# Fitting a minibinder to a DUF2513 protein

The target is a DUF2513 domain-containing protein from Hyphomicrobiales, and the sequence shown may be one domain of it.

Target sequence: MKRDMDLIRLLLLEIEEKHDGTGRAVNVQVDGRPRDEVTEHLFMLAEAGLIEGRDASHLQGRNFLVLRMTWNGHEFLDGIRDPKIWAETKEGAKKVGAFSLDVFSAIAKGIVKKKIADLSGVEIDL

The binding site combines a helical surface with the tail at the end of the chain. One stretch, from Trp71 to Ile85, includes the acidic Glu75 and Asp78. Another presents the hydrophobic Val112, Ile116 and Leu119 among lysines, then leads into the tail, which carries Val122, Ile124 and Leu126.

The starting design is a 65-residue minibinder that meets this site mainly through its second and third helices.

Starting sequence: SERERAALERIAQIIELAREALAKGKITQDEFNTFMTLMRLLARPPAAHPGSIEKLYEFFQEKLA

A model of the two together, with the target as the first chain:
Amino acid sequence: MKRDMDLIRLLLLEIEEKHDGTGRAVNVQVDGRPRDEVTEHLFMLAEAGLIEGRDASHLQGRNFLVLRMTWNGHEFLDGIRDPKIWAETKEGAKKVGAFSLDVFSAIAKGIVKKKIADLSGVEIDL
Amino acid sequence: SERERAALERIAQIIELAREALAKGKITQDEFNTFMTLMRLLARPPAAHPGSIEKLYEFFQEKLA
């Protein structure tokens, strides 16, 4: 199953929206995406350290029980939350030929720095 | 720390100036959204860049003058 970076962003947004601080599992759904695709991306997010949860797989299939987003998950999401910054970040990743989470985060921060400098003349080191 | 708290308070002040600038049409929605992305990134501990934060504060004050 290919990693879909749009789905990764949508999952983080969904988890942030539905997390209520009670310690209960977050019910994660993405319209138009198969359950298996969502489940495997949740495992990828956990392996990358962006979410915490538990492997709740059974003999009938894989399942991941989402508990919360981590600090690193929030930092990654905040850089790419805005849809226009996200679109430009994806184009930047294509140009450099690199698609790691660290590369996406660095590109998004660079885009924000440039846009703020263009608006205000203020250079910020992120 | 006291420095981190002061930076977070100034960031909150700048956000309110930016909201006013948007409401008065001094900046676009896209500019505001980019700015909010920056503010979220700056608000994380450790808070950083007090000189740059002050320049942003002055920028928005001038926009609203």

All structures and binding outcomes here come from computation, and none has been measured. Each round makes one substitution in the running best, initially the starting design, and compares the result with it.

## Where helix 2 meets the tail

Problem: In round 1, L41A shortens a binder leucine that rests against the target's Asp78, Gly79 and Leu126. How much does its length matter?

Solution: The variant is a far poorer predicted binder. Ala41 only grazes Leu126 and reaches neither of the others. Leucine probably fills the space between the target's helix and tail, which a methyl group cannot span.

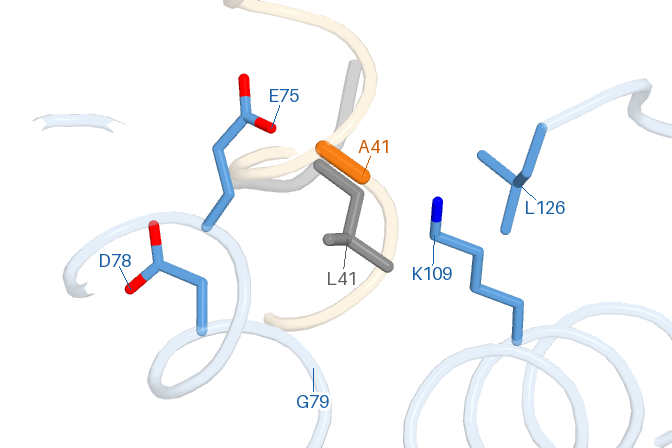
L41A beside the target's Asp78, Gly79 and Leu126, with the old side chain gray, the new one orange and target residues blue. Each close-up shows one of several predicted models, with close polar atoms joined by dashes; only those that persist from model to model count as bonds in the text.

Problem: Next door, the binder's Leu42 touches the target's Leu126. What happens when round 2 introduces a charge with L42R?

Solution: Predicted binding is about the same, and the starting design stays. Arg42 just brushes the target's Ile124, Asp125 and Leu126. The position seems peripheral enough to accept a long, charged side chain.

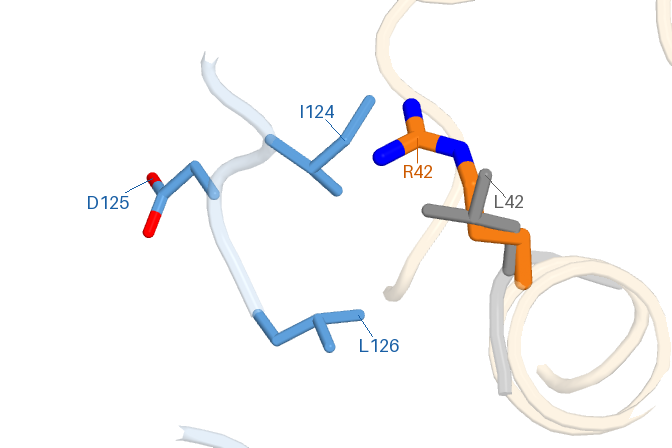
L42R near the target's Ile124, Asp125 and Leu126.

## Helix 3 along the tail

Problem: Ser52 of the binder hydrogen-bonds to the backbone of the target's Glu123. How does S52E fare in round 3?

Solution: This design is a better predicted binder and becomes the running best. Glu52 gives up the hydrogen bond and lies against the target's Val122 and Ile124. Its methylene groups may cover these residues while the carboxylate stays in water. That apparently outweighs the loss of packing between the binder's Pro45 and His49 and the target's Trp71 and Asp125, respectively.

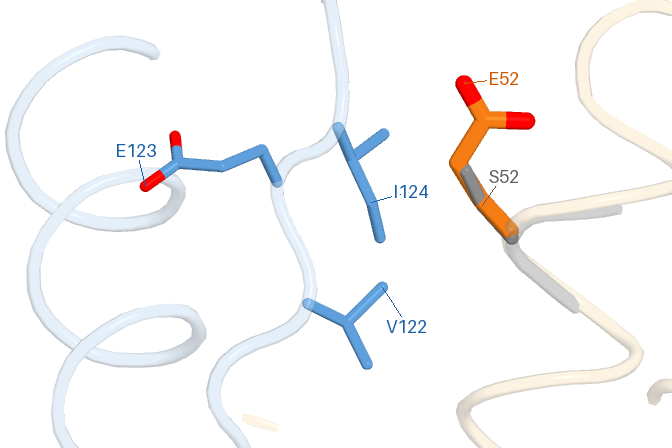
S52E alongside the target's Val122, Glu123 and Ile124.

Problem: Round 4 tries E52F, placing an aromatic ring where the binder's glutamate meets the target's Val122 and Ile124. Does a ring suit these neighbors?

Solution: The variant is expected to be a much weaker binder. Phe52 keeps Ile124 but loses Val122, and the binder's Leu42 loses a contact with Ile124. A rigid ring may follow the tail less well than a flexible chain.

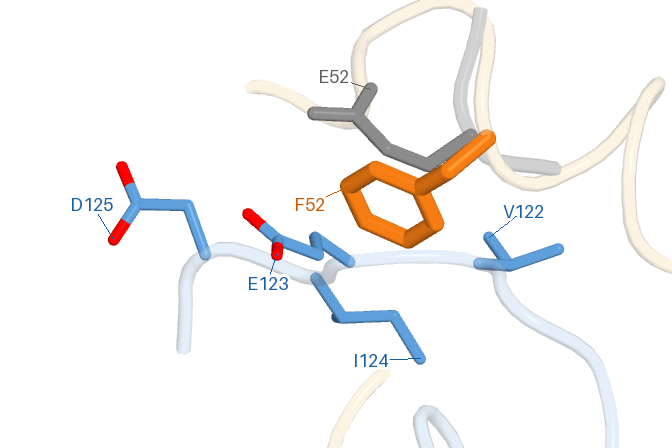
E52F beside the target's tail from Val122 to Asp125.

## The middle and start of helix 2

Problem: The binder's Leu38 sits among the target's Val112, Ile116, Ile124 and Leu126. What does the smaller side chain of L38V do in round 5?

Solution: It yields a poorer predicted binder. Val38 holds the other contacts but no longer reaches Leu126, which the binder's Leu42 now touches. Leucine's shape probably fits this hydrophobic hollow better, and valine is also less favorable in a helix.

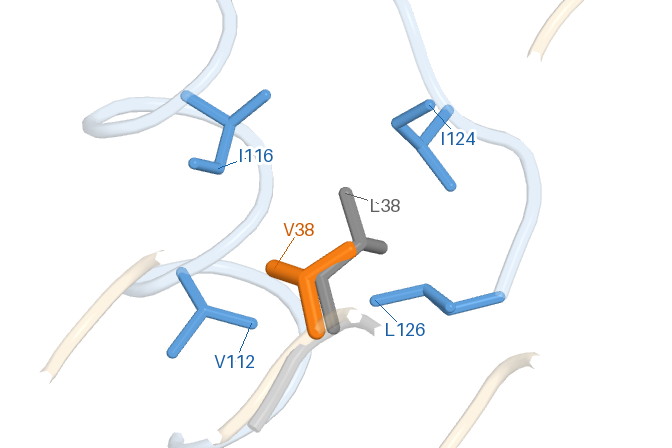
L38V among the target's Val112, Ile116, Ile124 and Leu126.

Problem: Near the start of helix 2, the binder's Glu31 leans on the target's Leu119. Round 6 makes E31Y. How does tyrosine compare?

Solution: A far weaker binder is expected. Tyr31 still touches Leu119, so the contacts do not explain the drop. One possibility is that glutamate's charge complements nearby target lysines such as Lys115, although no salt bridge appears.

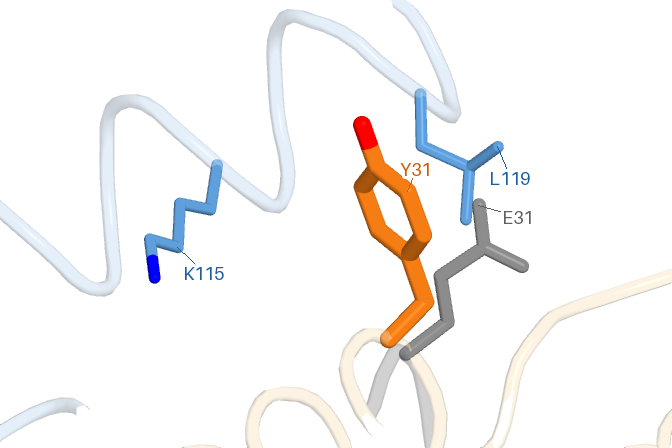
E31Y near the target's Lys115 and Leu119.

## Back along the tail

Problem: Round 7 returns to the binder's Glu52, which lies on the target's Val122 and Ile124. What follows from a compact hydrophobic group, E52V?

Solution: The result is a much poorer predicted binder. Val52 touches only Ile124. The binder's Leu42 also leaves Ile124, and its His49 loses a hydrogen bond to the backbone of the target's Asp125. Both phenylalanine and valine miss Val122, suggesting that reach and flexibility count for more here than hydrophobicity.

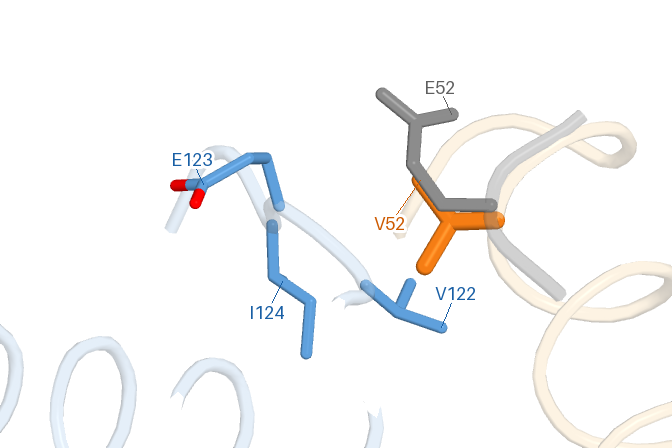
E52V next to the target's Val122, Glu123 and Ile124.

## The end of helix 2

Problem: The binder's Arg44 starts out salt-bridged to the target's Asp78, but in the running best it touches only Trp71. What is the effect of R44N in round 8?

Solution: The variant is expected to bind about equally well and is not carried forward. Asn44 also rests on Trp71, so arginine's length and charge seem to add little at this stage.

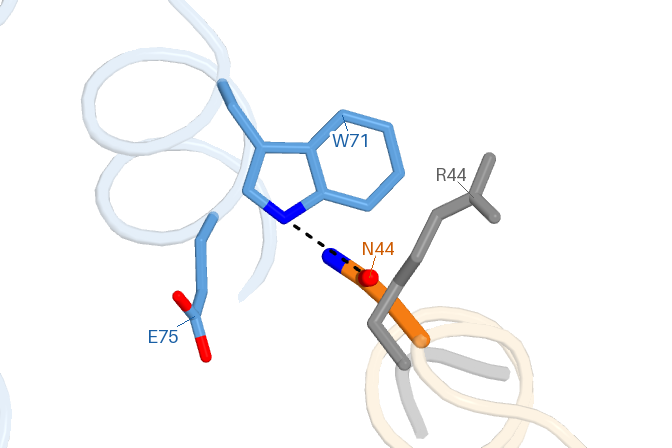
R44N near the target's Trp71 and Glu75.

Problem: Round 9 replaces the same binder arginine, still against the target's Trp71, through R44Y. What does a phenol ring change?

Solution: The design is expected to be a stronger binder and takes over as the running best. Tyr44 contacts the target's Trp71, His74 and Glu75 and hydrogen-bonds to Asp78. The binder's Arg40 gains a salt bridge to Asp78, though its Leu42 leaves the target's Ile124. A broad ring with a polar tip probably suits this mixed aromatic and acidic patch.

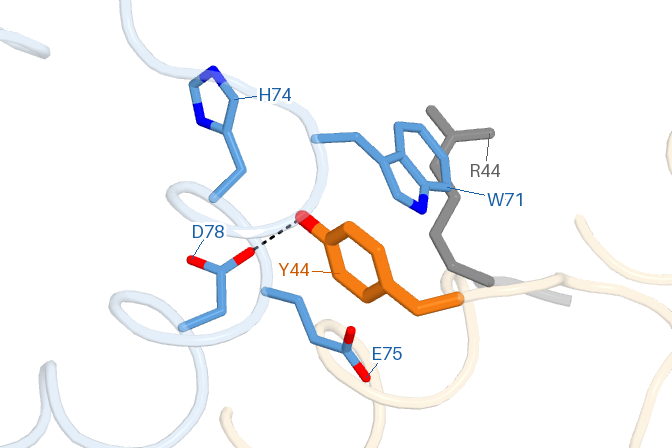
R44Y with the target's Trp71, His74, Glu75 and Asp78.

## Around Leu119 and Val122

Problem: On helix 3, the binder's Lys55 lies against the target's Val122. How does reversing its charge with K55E play out in round 10?

Solution: The reversal gives a poorer predicted binder. Glu55 keeps Val122, but the binder's Arg40 loses its salt bridge, Tyr44 leaves the target's His74, and Leu56 leaves the target's Ile124. Another negative charge may be unwelcome near the acidic tail and the binder's own Glu52.

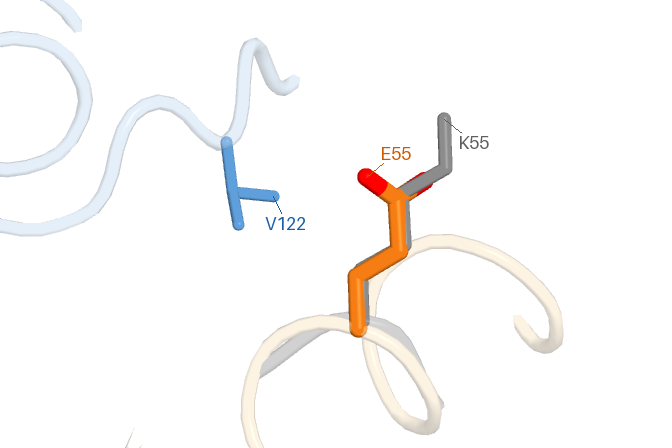
K55E beside the target's Val122.

Problem: The binder's Leu56 covers the target's Val122 and Ile124. What happens with a polar residue of similar size, L56N, in round 11?

Solution: This is a far poorer predicted binder, and no reliable bound arrangement emerges. Its contacts are therefore unknown, but burying an amide against hydrophobic residues would plausibly be costly.

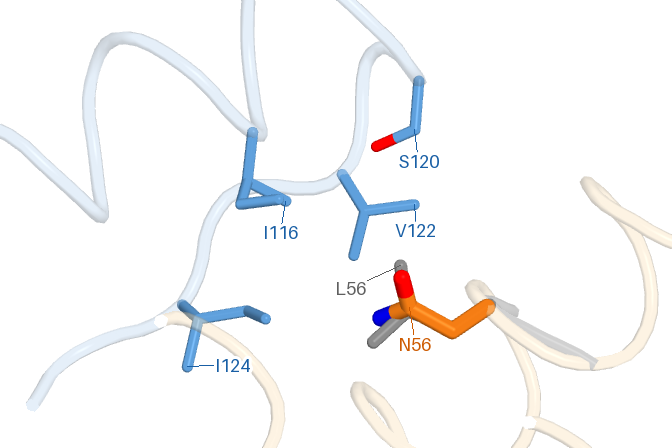
L56N laid onto the earlier design's pose, near the target's Ile116, Ser120, Val122 and Ile124.

Problem: Ile27, in the binder loop before helix 2, only skims the target's Leu119. Does I27H in round 12 make a difference?

Solution: The variant is expected to be a much weaker binder, and it too cannot be placed on the target with confidence. So light a contact hardly accounts for this. Isoleucine may instead help hold the binder's own helices together.

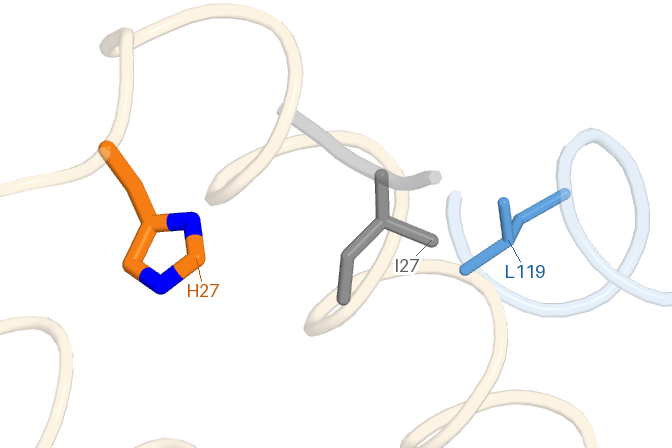
I27H laid onto the earlier design's pose, near the target's Leu119.

Problem: In round 13, E31Q keeps the shape of the binder glutamate on the target's Leu119 but removes its charge. Is shape enough?

Solution: The neutral version is a poorer predicted binder. Gln31 retains Leu119, yet the binder's Phe35 and Thr37 lose the target's Ile116 and Gly79, respectively, and Arg40 loses its salt bridge. The charge may help seat helix 2.

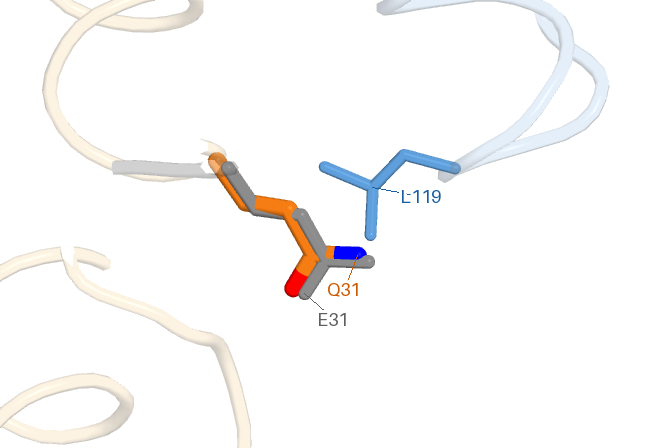
E31Q against the target's Leu119.

Problem: Round 14 revisits the binder's Leu56, over the target's Val122 and Ile124, with L56Y. How is a larger side chain received?

Solution: Predicted binding is essentially unchanged, so leucine stays. Tyr56 keeps both contacts and adds the target's Ile116, while the binder's Leu41 loses the target's Leu126. Taken with asparagine, this suggests that the position needs a substantial nonpolar surface but tolerates different shapes.

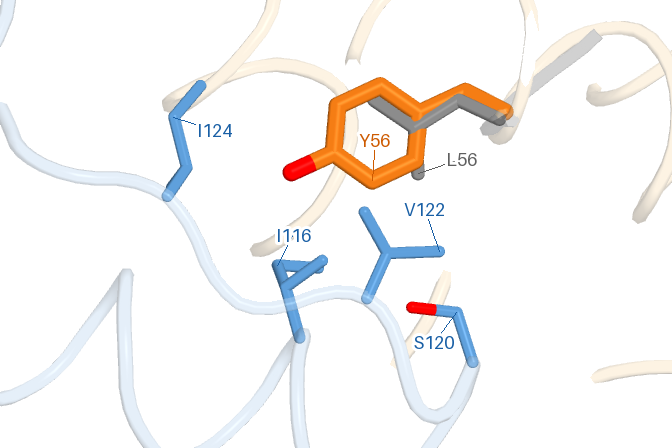
L56Y among the target's Ile116, Ser120, Val122 and Ile124.

Problem: What does round 15 show when E31T puts a short, branched residue in place of the binder glutamate on the target's Leu119?

Solution: A much weaker binder is expected. Thr31 still meets Leu119, but the binder's Thr34 and Thr37 leave the target's Val112 and Gly79, respectively, and the Arg40 salt bridge disappears. Every replacement tried here lacks the negative charge. The milder penalty for glutamine suggests that shape matters too.

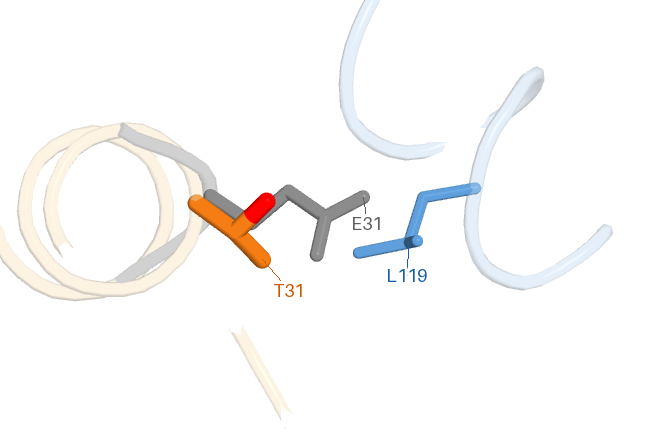
E31T against the target's Leu119.

## The loop after helix 2

Problem: The binder's Pro45 has no consistent contact with the target in the running best. What comes of P45R in round 16?

Solution: The variant is a better predicted binder and becomes the running best. Arg45 forms a salt bridge with the target's Glu75, despite lying near the positive Lys109. The binder's Tyr44 adds hydrogen bonds to the backbone of the target's His74 and Glu75 and packs against Asp78. Meanwhile, the binder's Arg40 loses its salt bridge and its packing on the target's Arg81, and Leu41 loses a contact with Lys109. The new charge pair probably helps, and removing proline may let Tyr44 settle more closely.

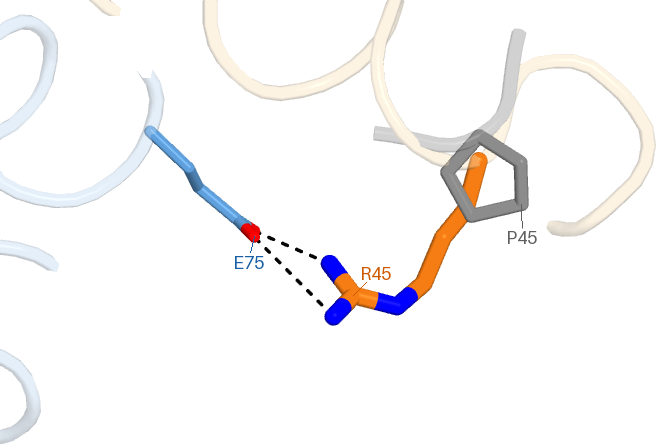
P45R beside the target's Glu75.

## The hollow under helix 2

Problem: Round 17 enlarges the binder's Leu38, surrounded by the target's Val112, Ile116, Ile124 and Leu126, with L38Y. How does the hollow respond?

Solution: The design is expected to be a weaker binder. Tyr38 keeps those contacts and hydrogen-bonds to the Ile124 backbone. The binder's Leu42 gains Leu126, but its Leu56 loses Ile124, hinting that the ring crowds the tail. With valine also falling short, leucine seems the closest fit of those tried.

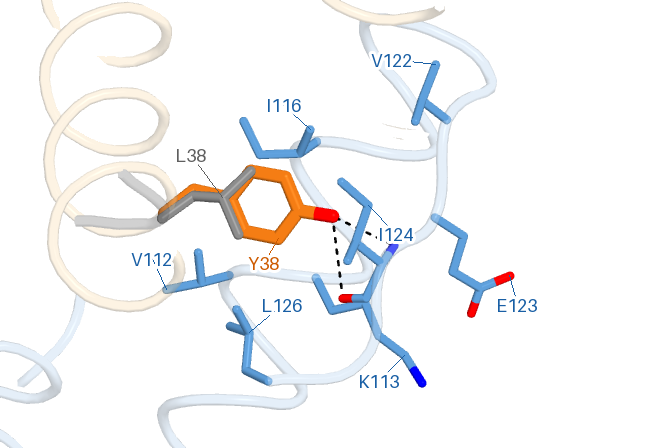
L38Y amid the target's Val112, Ile116, Ile124 and Leu126.

## The whole interface

The overall best carries S52E, R44Y and P45R. It is a far better predicted binder than the starting design, and its interface is modelled with confidence.

Final sequence: SERERAALERIAQIIELAREALAKGKITQDEFNTFMTLMRLLAYRPAAHPGEIEKLYEFFQEKLA

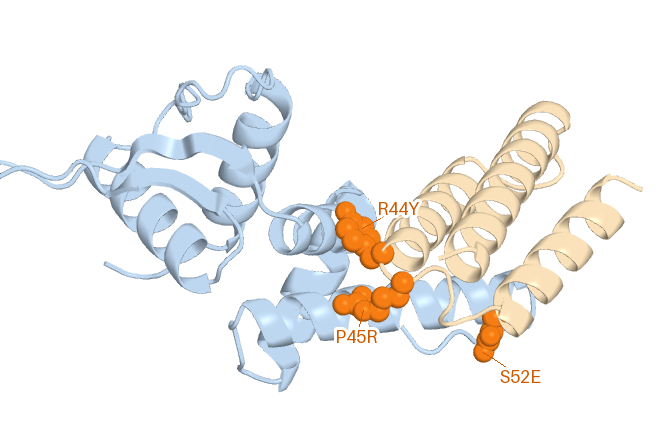
The final complex, with the target pale blue, the binder pale orange and the side chains that differ from the start as orange spheres.

The predictions favor a hydrophobic center, with binder Leu38 in the hollow formed by the target's Val112, Ile116, Ile124 and Leu126, and binder Leu41 spanning from the target's Gly79 to Leu126. Over the target's Val122 and Ile124, they favor leucine or tyrosine at binder position 56, flanked by the long, charged Glu52 and Lys55.

At the edges, they favor binder Tyr44 on the patch from the target's Trp71 to Asp78, Arg45 paired with the target's Glu75, and Glu31 beside the target's Leu119. Binder position 42 appears tolerant, whereas Ile27 is best kept despite its faint contact.

The changes they disfavor in the binder are shrinking Leu41, resizing Leu38, placing a small polar residue at 56, using phenylalanine or valine at 52, reversing the charge at 55 and removing the charge at 31.